Q: The target is a bacterial 4-oxalocrotonate tautomerase domain-containing protein, with the sequence: MPILDIEVVTRPGERLADGLAPALADALGEAFGAAPGRLWVRLRELPAERYAENGAGDERFHPVFVTVGEGTPPEGEALASRVARIAECVARITGRPADTVHVVLEPALRGRIAFGGKLST

The starting minibinder is: NRERDLKKLKRYLFVLQGQLLSLLAAGVSREEFEREFDIMYEGFYEFTPEGMREIFKEKAERIRESALEELR

Structure prediction before any mutation:
């Protein structure tokens, strides 16, 4: 079961629309064939004043970071394809250019995540 | 399922409108507004059920026009 933490770097005065999180969850769920309730999204704003890239001076950036946890992630080319599809879906729903959507993969979560206090196996 | 399809259409239009209003509040340039609108339009159009796409196109363009009037 995929669990995604999506952090959008926002401009001053920008706030993410109500309904954006369920739109992301539904689009990603359909892209991955997840049954209802089997793909979760957390959505967070990061004000651009709290995001920086080394050596950029005063330049402002508004990327999107996606951290993906799964019990048993795919491997090899299937993983690369999944990452590209995640970036594409997130870019299109958030309105950010795809090359500014960055995906970080957690190690496999089987045995390392608990649901309601019950450790997965 | 027409009821499920209609709910998806309404959700995407609601999100599109809210995102565009947020860009206006942020004071983005017209070029930046148009770029982000185009990205969202293409994505929401593809995610919109086939039978609702003509309605999505029509209503999304009206949302865009209304938002651009506020940029004047």
């Amino acid at each position: 079961m995929p669990i995604l933490d999506i952090e959008v770097v926002t401009r001053p005065g920008e706030r993410l629309a109500d309904g954006l999180a369920p739109a992301l969850a539904d689009a990603l769920g359909e892209a991955f064939g997840a049954a209802p309730g089997r793909l979760w999204v957390r959505l967070r704003e990061l004000p651009a004043e709290r995001y920086a890239e080394n050596g950029a001076g005063d330049e402002r950036f508004h990327p999107v970071f996606v951290t993906v946890g799964e019990g048993t992630p795919p491997e090899g080319e299937a993983l690369a394809s999944r990452v590209a599809r995640i970036a594409e879906c997130v870019a299109r729903i958030t309105g950010r250019p795809a090359d500014t959507v960055h995906v970080v993969l957690e190690p496999a979560l089987r045995g390392r995540i608990a649901f309601g206090g019950k450790l997965s196996t | 399922n027409r009821e499920r399809d209609l709910k998806k259409l309404k959700r995407y239009l609601f999100v599109l409108q809210g995102q565009l209003l947020s860009l206006l509040a942020a004071g983005v340039s017209r070029e930046e507004f148009e770029r982000e609108f185009d990205i969202m339009y293409e994505g929401f159009y593809e995610f919109t059920p086939e039978g609702m796409r003509e309605i999505f196109k029509e209503k999304a363009e009206r949302i865009r026009e209304s938002a651009l009037e506020e940029l004047r």

A: Every structure and binding outcome here is computed, not measured.

Q: Does the binder bind the target better with E36L/I39F?

A: Yes, it is predicted to bind better. In the binder's second helix, Leu36 gives up the glutamate's salt bridges to target Arg11 and Arg96, but also removes a negative charge near target Glu14. Phe39 lies against target Ala91, Arg92 and Gly95, adding a backbone hydrogen bond to Arg92, which also gains a salt bridge from binder Glu42. Either replacement could be responsible, and both carry forward.

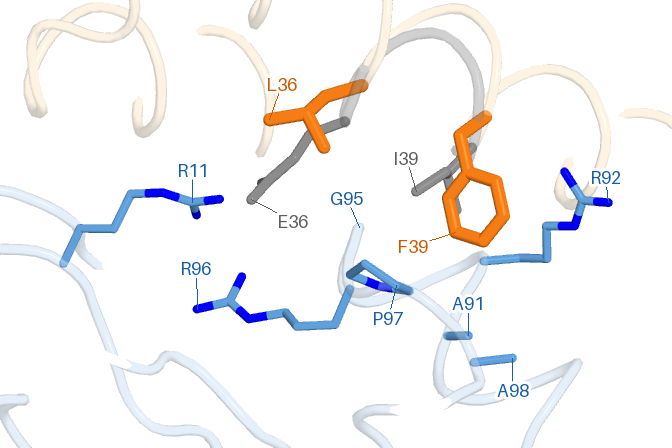
E36L/I39F near target Arg11, Arg92 and Gly95, with old side chains gray, new ones orange and target residues blue. Only one of the repeated predictions is pictured each time, with dashes for its possible hydrogen bonds; the text counts only contacts that most of the models share.

Q: Predict the consequence of adding K8R/L20A for target engagement.

A: Probably stronger engagement. In the first helix, binder Lys8 pairs only with target Glu30, whereas arginine's broader charged group reaches Asp26 too. Binder Tyr12 also gains a hydrogen bond to the backbone of target Ala27. Binder position 20 has no lasting target contact either way, so arginine is the likelier cause, though it isn't tested alone. This becomes the best design so far.

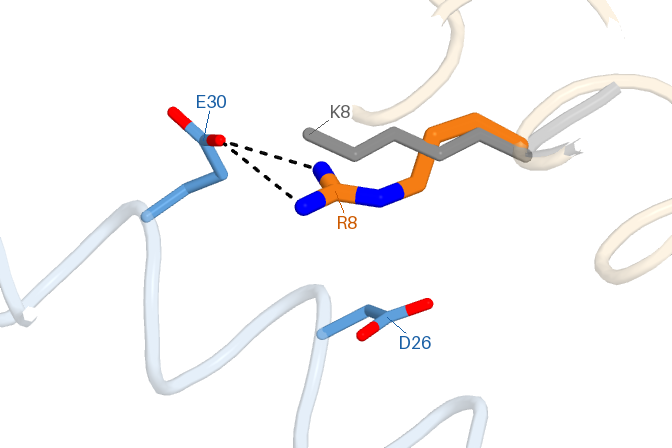
K8R beside target Asp26 and Glu30.

Q: Does Y12F/S22G improve binding, or is it a liability?

A: It's a predicted liability. Each replacement removes a first-helix hydroxyl, and the hydrogen bonds to the backbone of target Ala27 and Arg15 disappear. Binder Arg8 also loses target Asp26. Neither replacement is kept.

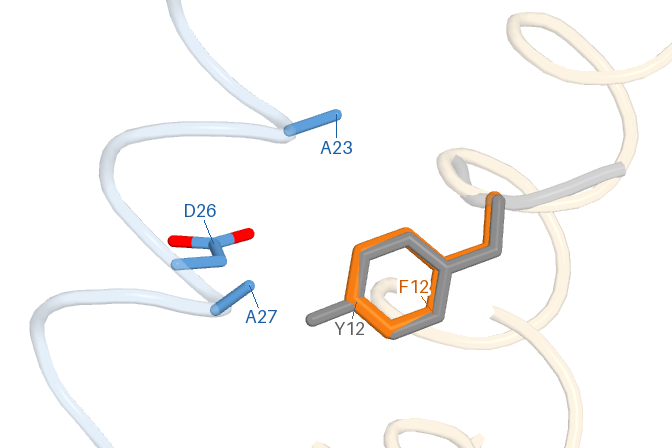
Y12F beside target Ala23, Asp26 and Ala27.

Q: Does L36R make the association with the target less stable?

A: No, predicted stability is about the same. Binder Leu36 only grazes target Arg11 and Gly95, so there may be little packing to lose. Arginine brings a like charge near Arg11, and binder Arg8 and Gln19 lose contacts, without an evident net cost. Leucine stays.

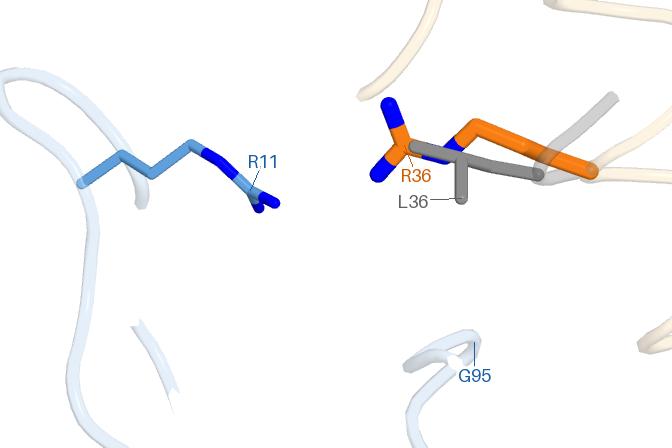
L36R near target Arg11 and Gly95.

Q: Does the binder bind better with Y12F/I55V?

A: No, it is predicted to bind worse. Binder Phe12 still rests on target Ala23 and Asp26, but lacks the hydrogen bond to Ala27, and binder Arg8 again loses its Asp26 salt bridge. Position 55, in the binder's third helix, makes no lasting target contact, so suspicion falls on the missing hydroxyl.

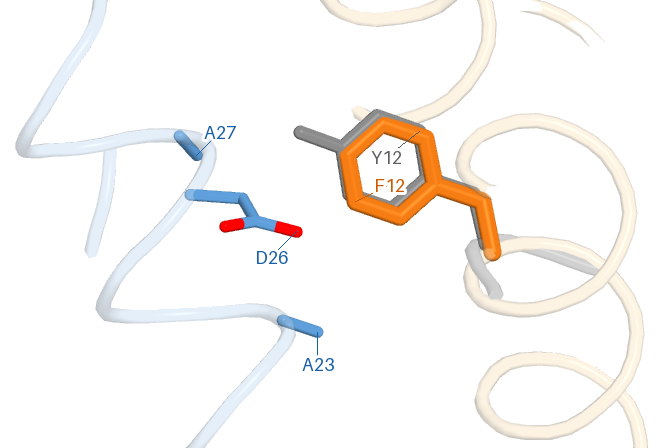
Y12F with target Ala23, Asp26 and Ala27.

Q: What is the consequence of M40L for engagement?

A: Probably much weaker engagement, with no reliable bound arrangement predicted. Binder Met40, in the second helix, lies against target Gly95. A flexible, unbranched side chain may fit that close approach to the backbone where branched leucine cannot.

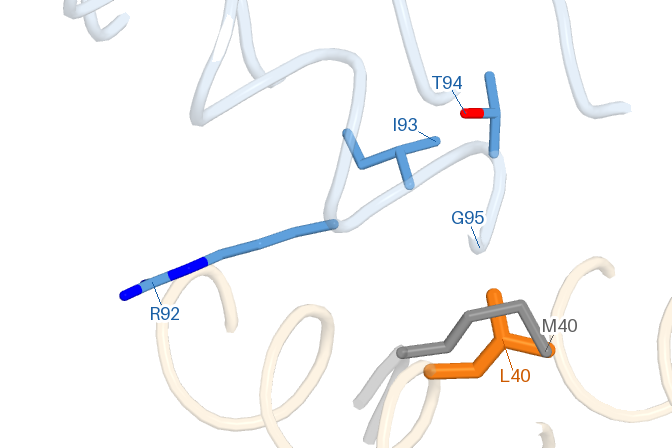
M40L near target Arg92, Ile93, Thr94 and Gly95.

Q: Does Y12F alone improve binding, or is it a liability?

A: It's a liability in the predictions. The binder's ring keeps its contacts with target Ala23 and Asp26, and only the hydrogen bond to Ala27 goes. That points to the tyrosine hydroxyl, whose loss could also account for both earlier mutants containing Phe12.

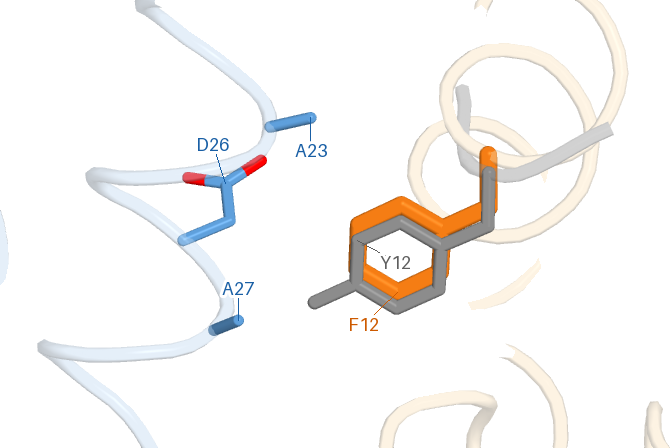
Y12F alone, next to target Ala23, Asp26 and Ala27.

Q: Does A26G make the association less stable?

A: No, the modelled association becomes more stable. Binder Ala26, late in the first helix, sits against target Arg11 and Glu14, which glycine only brushes. Removing the methyl may let neighbours settle closer: binder Ser22 gains a hydrogen bond to target Glu14, binder Val28 meets target Arg11, and binder Gln19 switches a backbone hydrogen bond from target Ile93 to Thr94. This is now the best design so far.

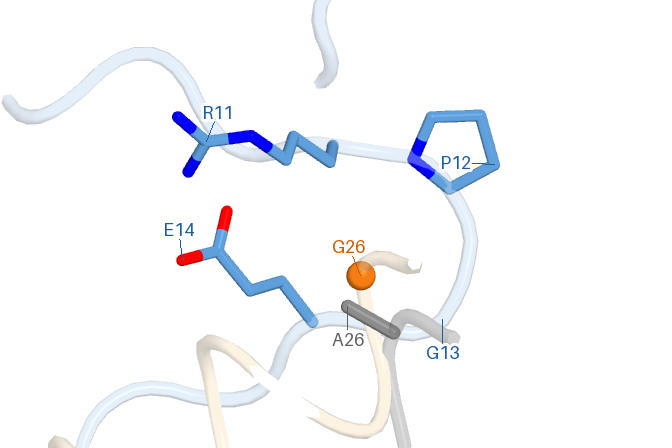
A26G beside target Arg11, Pro12, Gly13 and Glu14.

Q: Does the binder bind better with L23W/E42R?

A: No, predicted binding is far worse. In the first helix, binder Trp23 gains packing and a hydrogen bond with target Glu14, which leucine hardly touches. But reversing the charge at binder position 42 removes the salt bridge to target Arg92, and binder Tyr12, Val15 and Gln19 lose packing. Bulk, charge or both could be responsible.

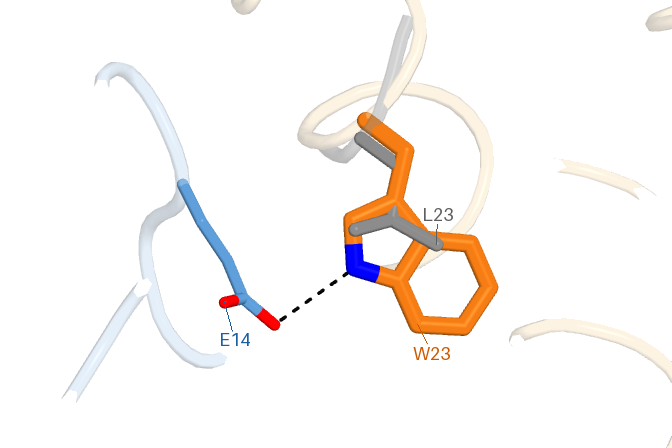
L23W beside target Glu14, with the old binder overlaid on the new pose.

Q: Predict the consequence of V15Y for engagement.

A: Probably much weaker engagement. Binder Val15, midway along the first helix, nestles against target Gly19, Leu20 and Ala23. Tyrosine keeps these and reaches target Ala17 and Ile93, hydrogen bonding to the latter's backbone. However, binder Gln19 loses its hydrogen bond to Ala17 and its contact with Leu20, suggesting that the large ring displaces a useful neighbour.

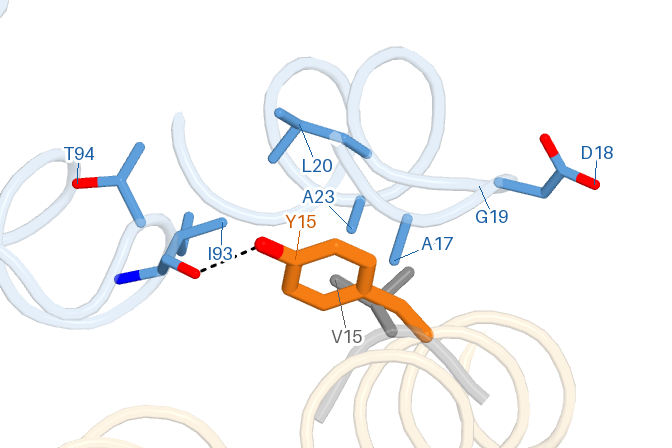
V15Y among target Ala17, Gly19, Leu20, Ala23 and Ile93.

Q: Does Q19V/E42S improve binding, or is it a liability?

A: It's a large predicted liability, leaving no dependable pose. Valine cannot reproduce binder Gln19's hydrogen bonds to the backbone of target Ala17 and Thr94, and serine cannot replace binder Glu42's salt bridge to target Arg92. Their separate costs are unknown.

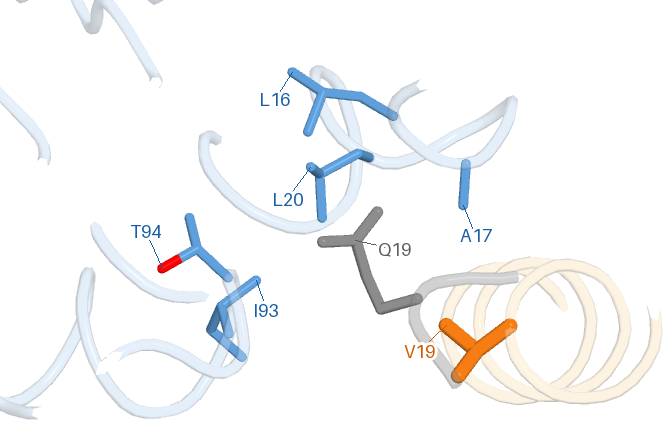
Q19V near target Ala17, Leu20 and Thr94.

Q: Does R11F make the association less stable?

A: Yes, it is expected to become less stable. Binder Arg11, in the first helix, lies across target Pro22 and Ala23 and pairs with target Asp26. Phenylalanine keeps the packing and adds target Gly19, but loses the salt bridge, while binder Tyr12 loses packing too. Extra nonpolar contact apparently doesn't compensate.

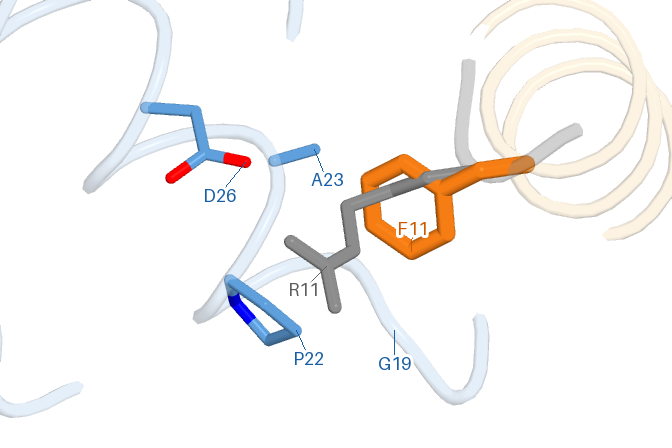
R11F beside target Gly19, Pro22, Ala23 and Asp26.

Q: Does the binder bind better with L23A/E42L?

A: No, it is predicted to bind worse. Binder Ala23 retains just a glancing contact with target Glu14, and binder Ser22 loses its hydrogen bond there. Uncharged binder Leu42 cannot pair with target Arg92. Every mutant lacking Glu42 so far fares worse, but each carries a second replacement.

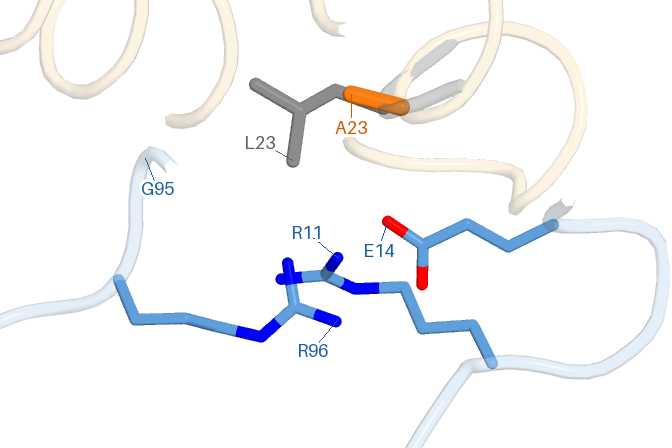
L23A near target Arg11, Glu14, Gly95 and Arg96.

Q: What does V28A/L36F do to engagement?

A: It probably weakens it greatly. Shrinking Val28, in the loop after the binder's first helix, removes its contact with target Arg11. Binder Leu36 by now rests on target Pro97, a contact phenylalanine loses. Binder Gln19 also loses both its original hydrogen bonds while gaining one to target Ile93, suggesting a shifted fit that can't be assigned to either replacement.

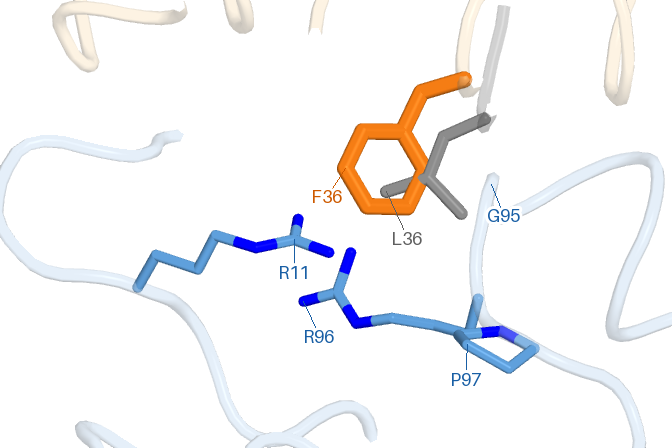
L36F near target Arg11, Gly95, Arg96 and Pro97.

Q: Does G18A improve binding, or is it a liability?

A: It's a predicted liability. The added methyl on the binder's first helix presses on target Ala17, which glycine scarcely touches. Binder Ser22 loses its hydrogen bond to target Glu14, and binder Tyr12 its contact with target Asp26, so even a methyl may hold the helix away.

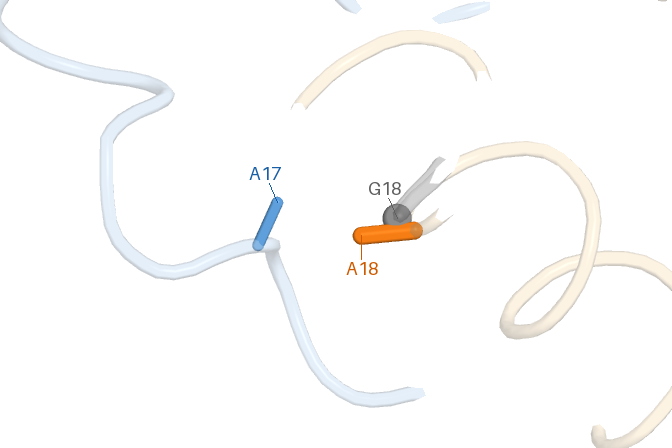
G18A beside target Ala17.

Q: Does E65A make the association less stable?

A: No, computed stability is about the same. This position in the binder's third helix has no lasting target contact with either side chain. The replacement isn't kept.

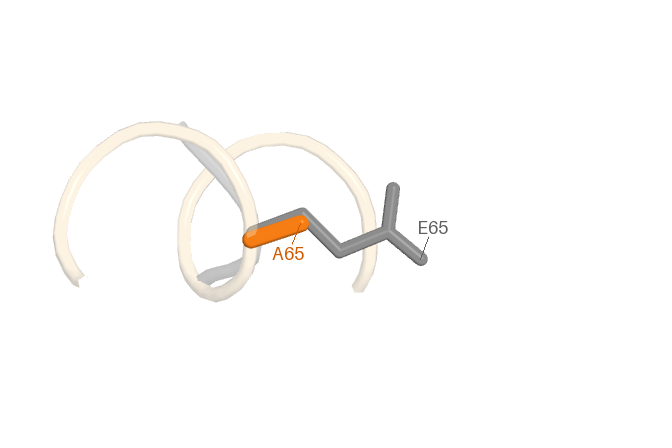
E65A, with no target residue close enough to draw.

Q: Does the binder bind better with R11Y/F44H?

A: No, far worse in the prediction, which finds no trustworthy pose. Tyrosine lacks the charge that pairs binder Arg11 with target Asp26. In the second helix, histidine puts a smaller, polar ring where binder Phe44 meets target Ile93. Both plausibly contribute.

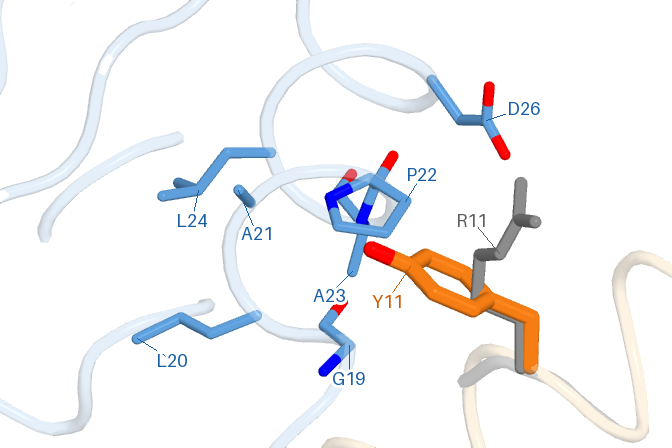
R11Y near target Pro22, Ala23 and Asp26, with the mutant overlaid on the earlier design's pose.

Q: Predict the consequence of S22E/A25Y for engagement.

A: Probably much weaker engagement. Binder Glu22 keeps the hydrogen bond to target Arg15's backbone but loses the one to target Glu14, a fellow acid. Binder Ala25 skims the target's Pro12 to Glu14 loop, whereas tyrosine finds no lasting contact. Binder Gln19 and Val28 lose contacts too, so charge or bulk may unseat this end of the first helix.

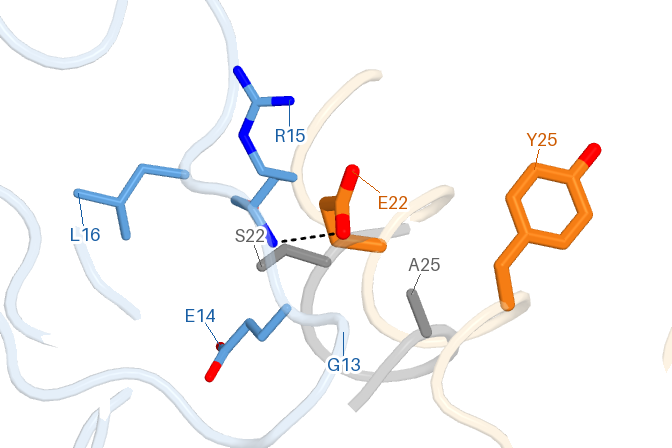
S22E/A25Y beside target Gly13, Glu14, Arg15 and Leu16.

Q: Which design is best overall?

A: The one carrying K8R/L20A/A26G/E36L/I39F, predicted to bind far better than the start: NRERDLKRLKRYLFVLQGQALSLLAGGVSREEFERLFDFMYEGFYEFTPEGMREIFKEKAERIRESALEELR

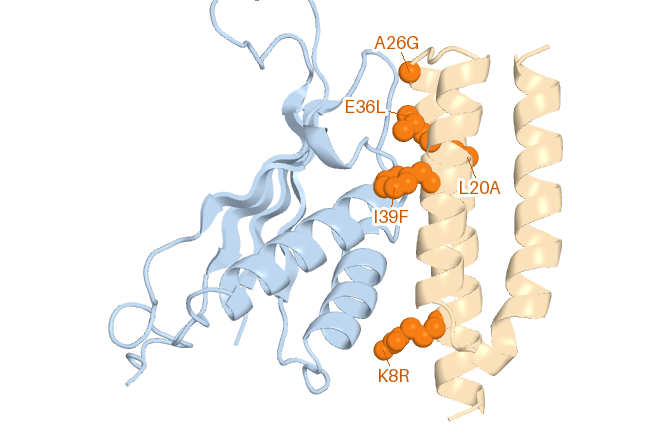
The final complex, with the target pale blue, the binder pale orange and side chains that differ from the start as orange spheres.

Q: What does this target want from a binder?

A: Along the binder's first helix, the predictions favor arginines at 8 and 11 facing the target's acidic Asp26 and Glu30 patch. They favor hydrogen bonds to target backbone from binder Tyr12, Gln19 and Ser22, with the clearest evidence for Tyr12. Where this helix runs close to the target, small residues do best: binder Val15, Gly18 and Gly26.

On the second helix, the favored design sets nonpolar Leu36, Phe39, Met40, Phe44 and Phe47 against the target's Cys89 to Pro97 stretch, with binder Glu42 pairing with target Arg92. Of these, only Met40 is shown to matter by a single replacement.

The predictions argue against enlarging binder positions 15 and 18, putting leucine at 40, or trading the hydroxyl at 12 or the charge at 11 for a plain ring. Added contacts tend not to help when neighbours lose theirs.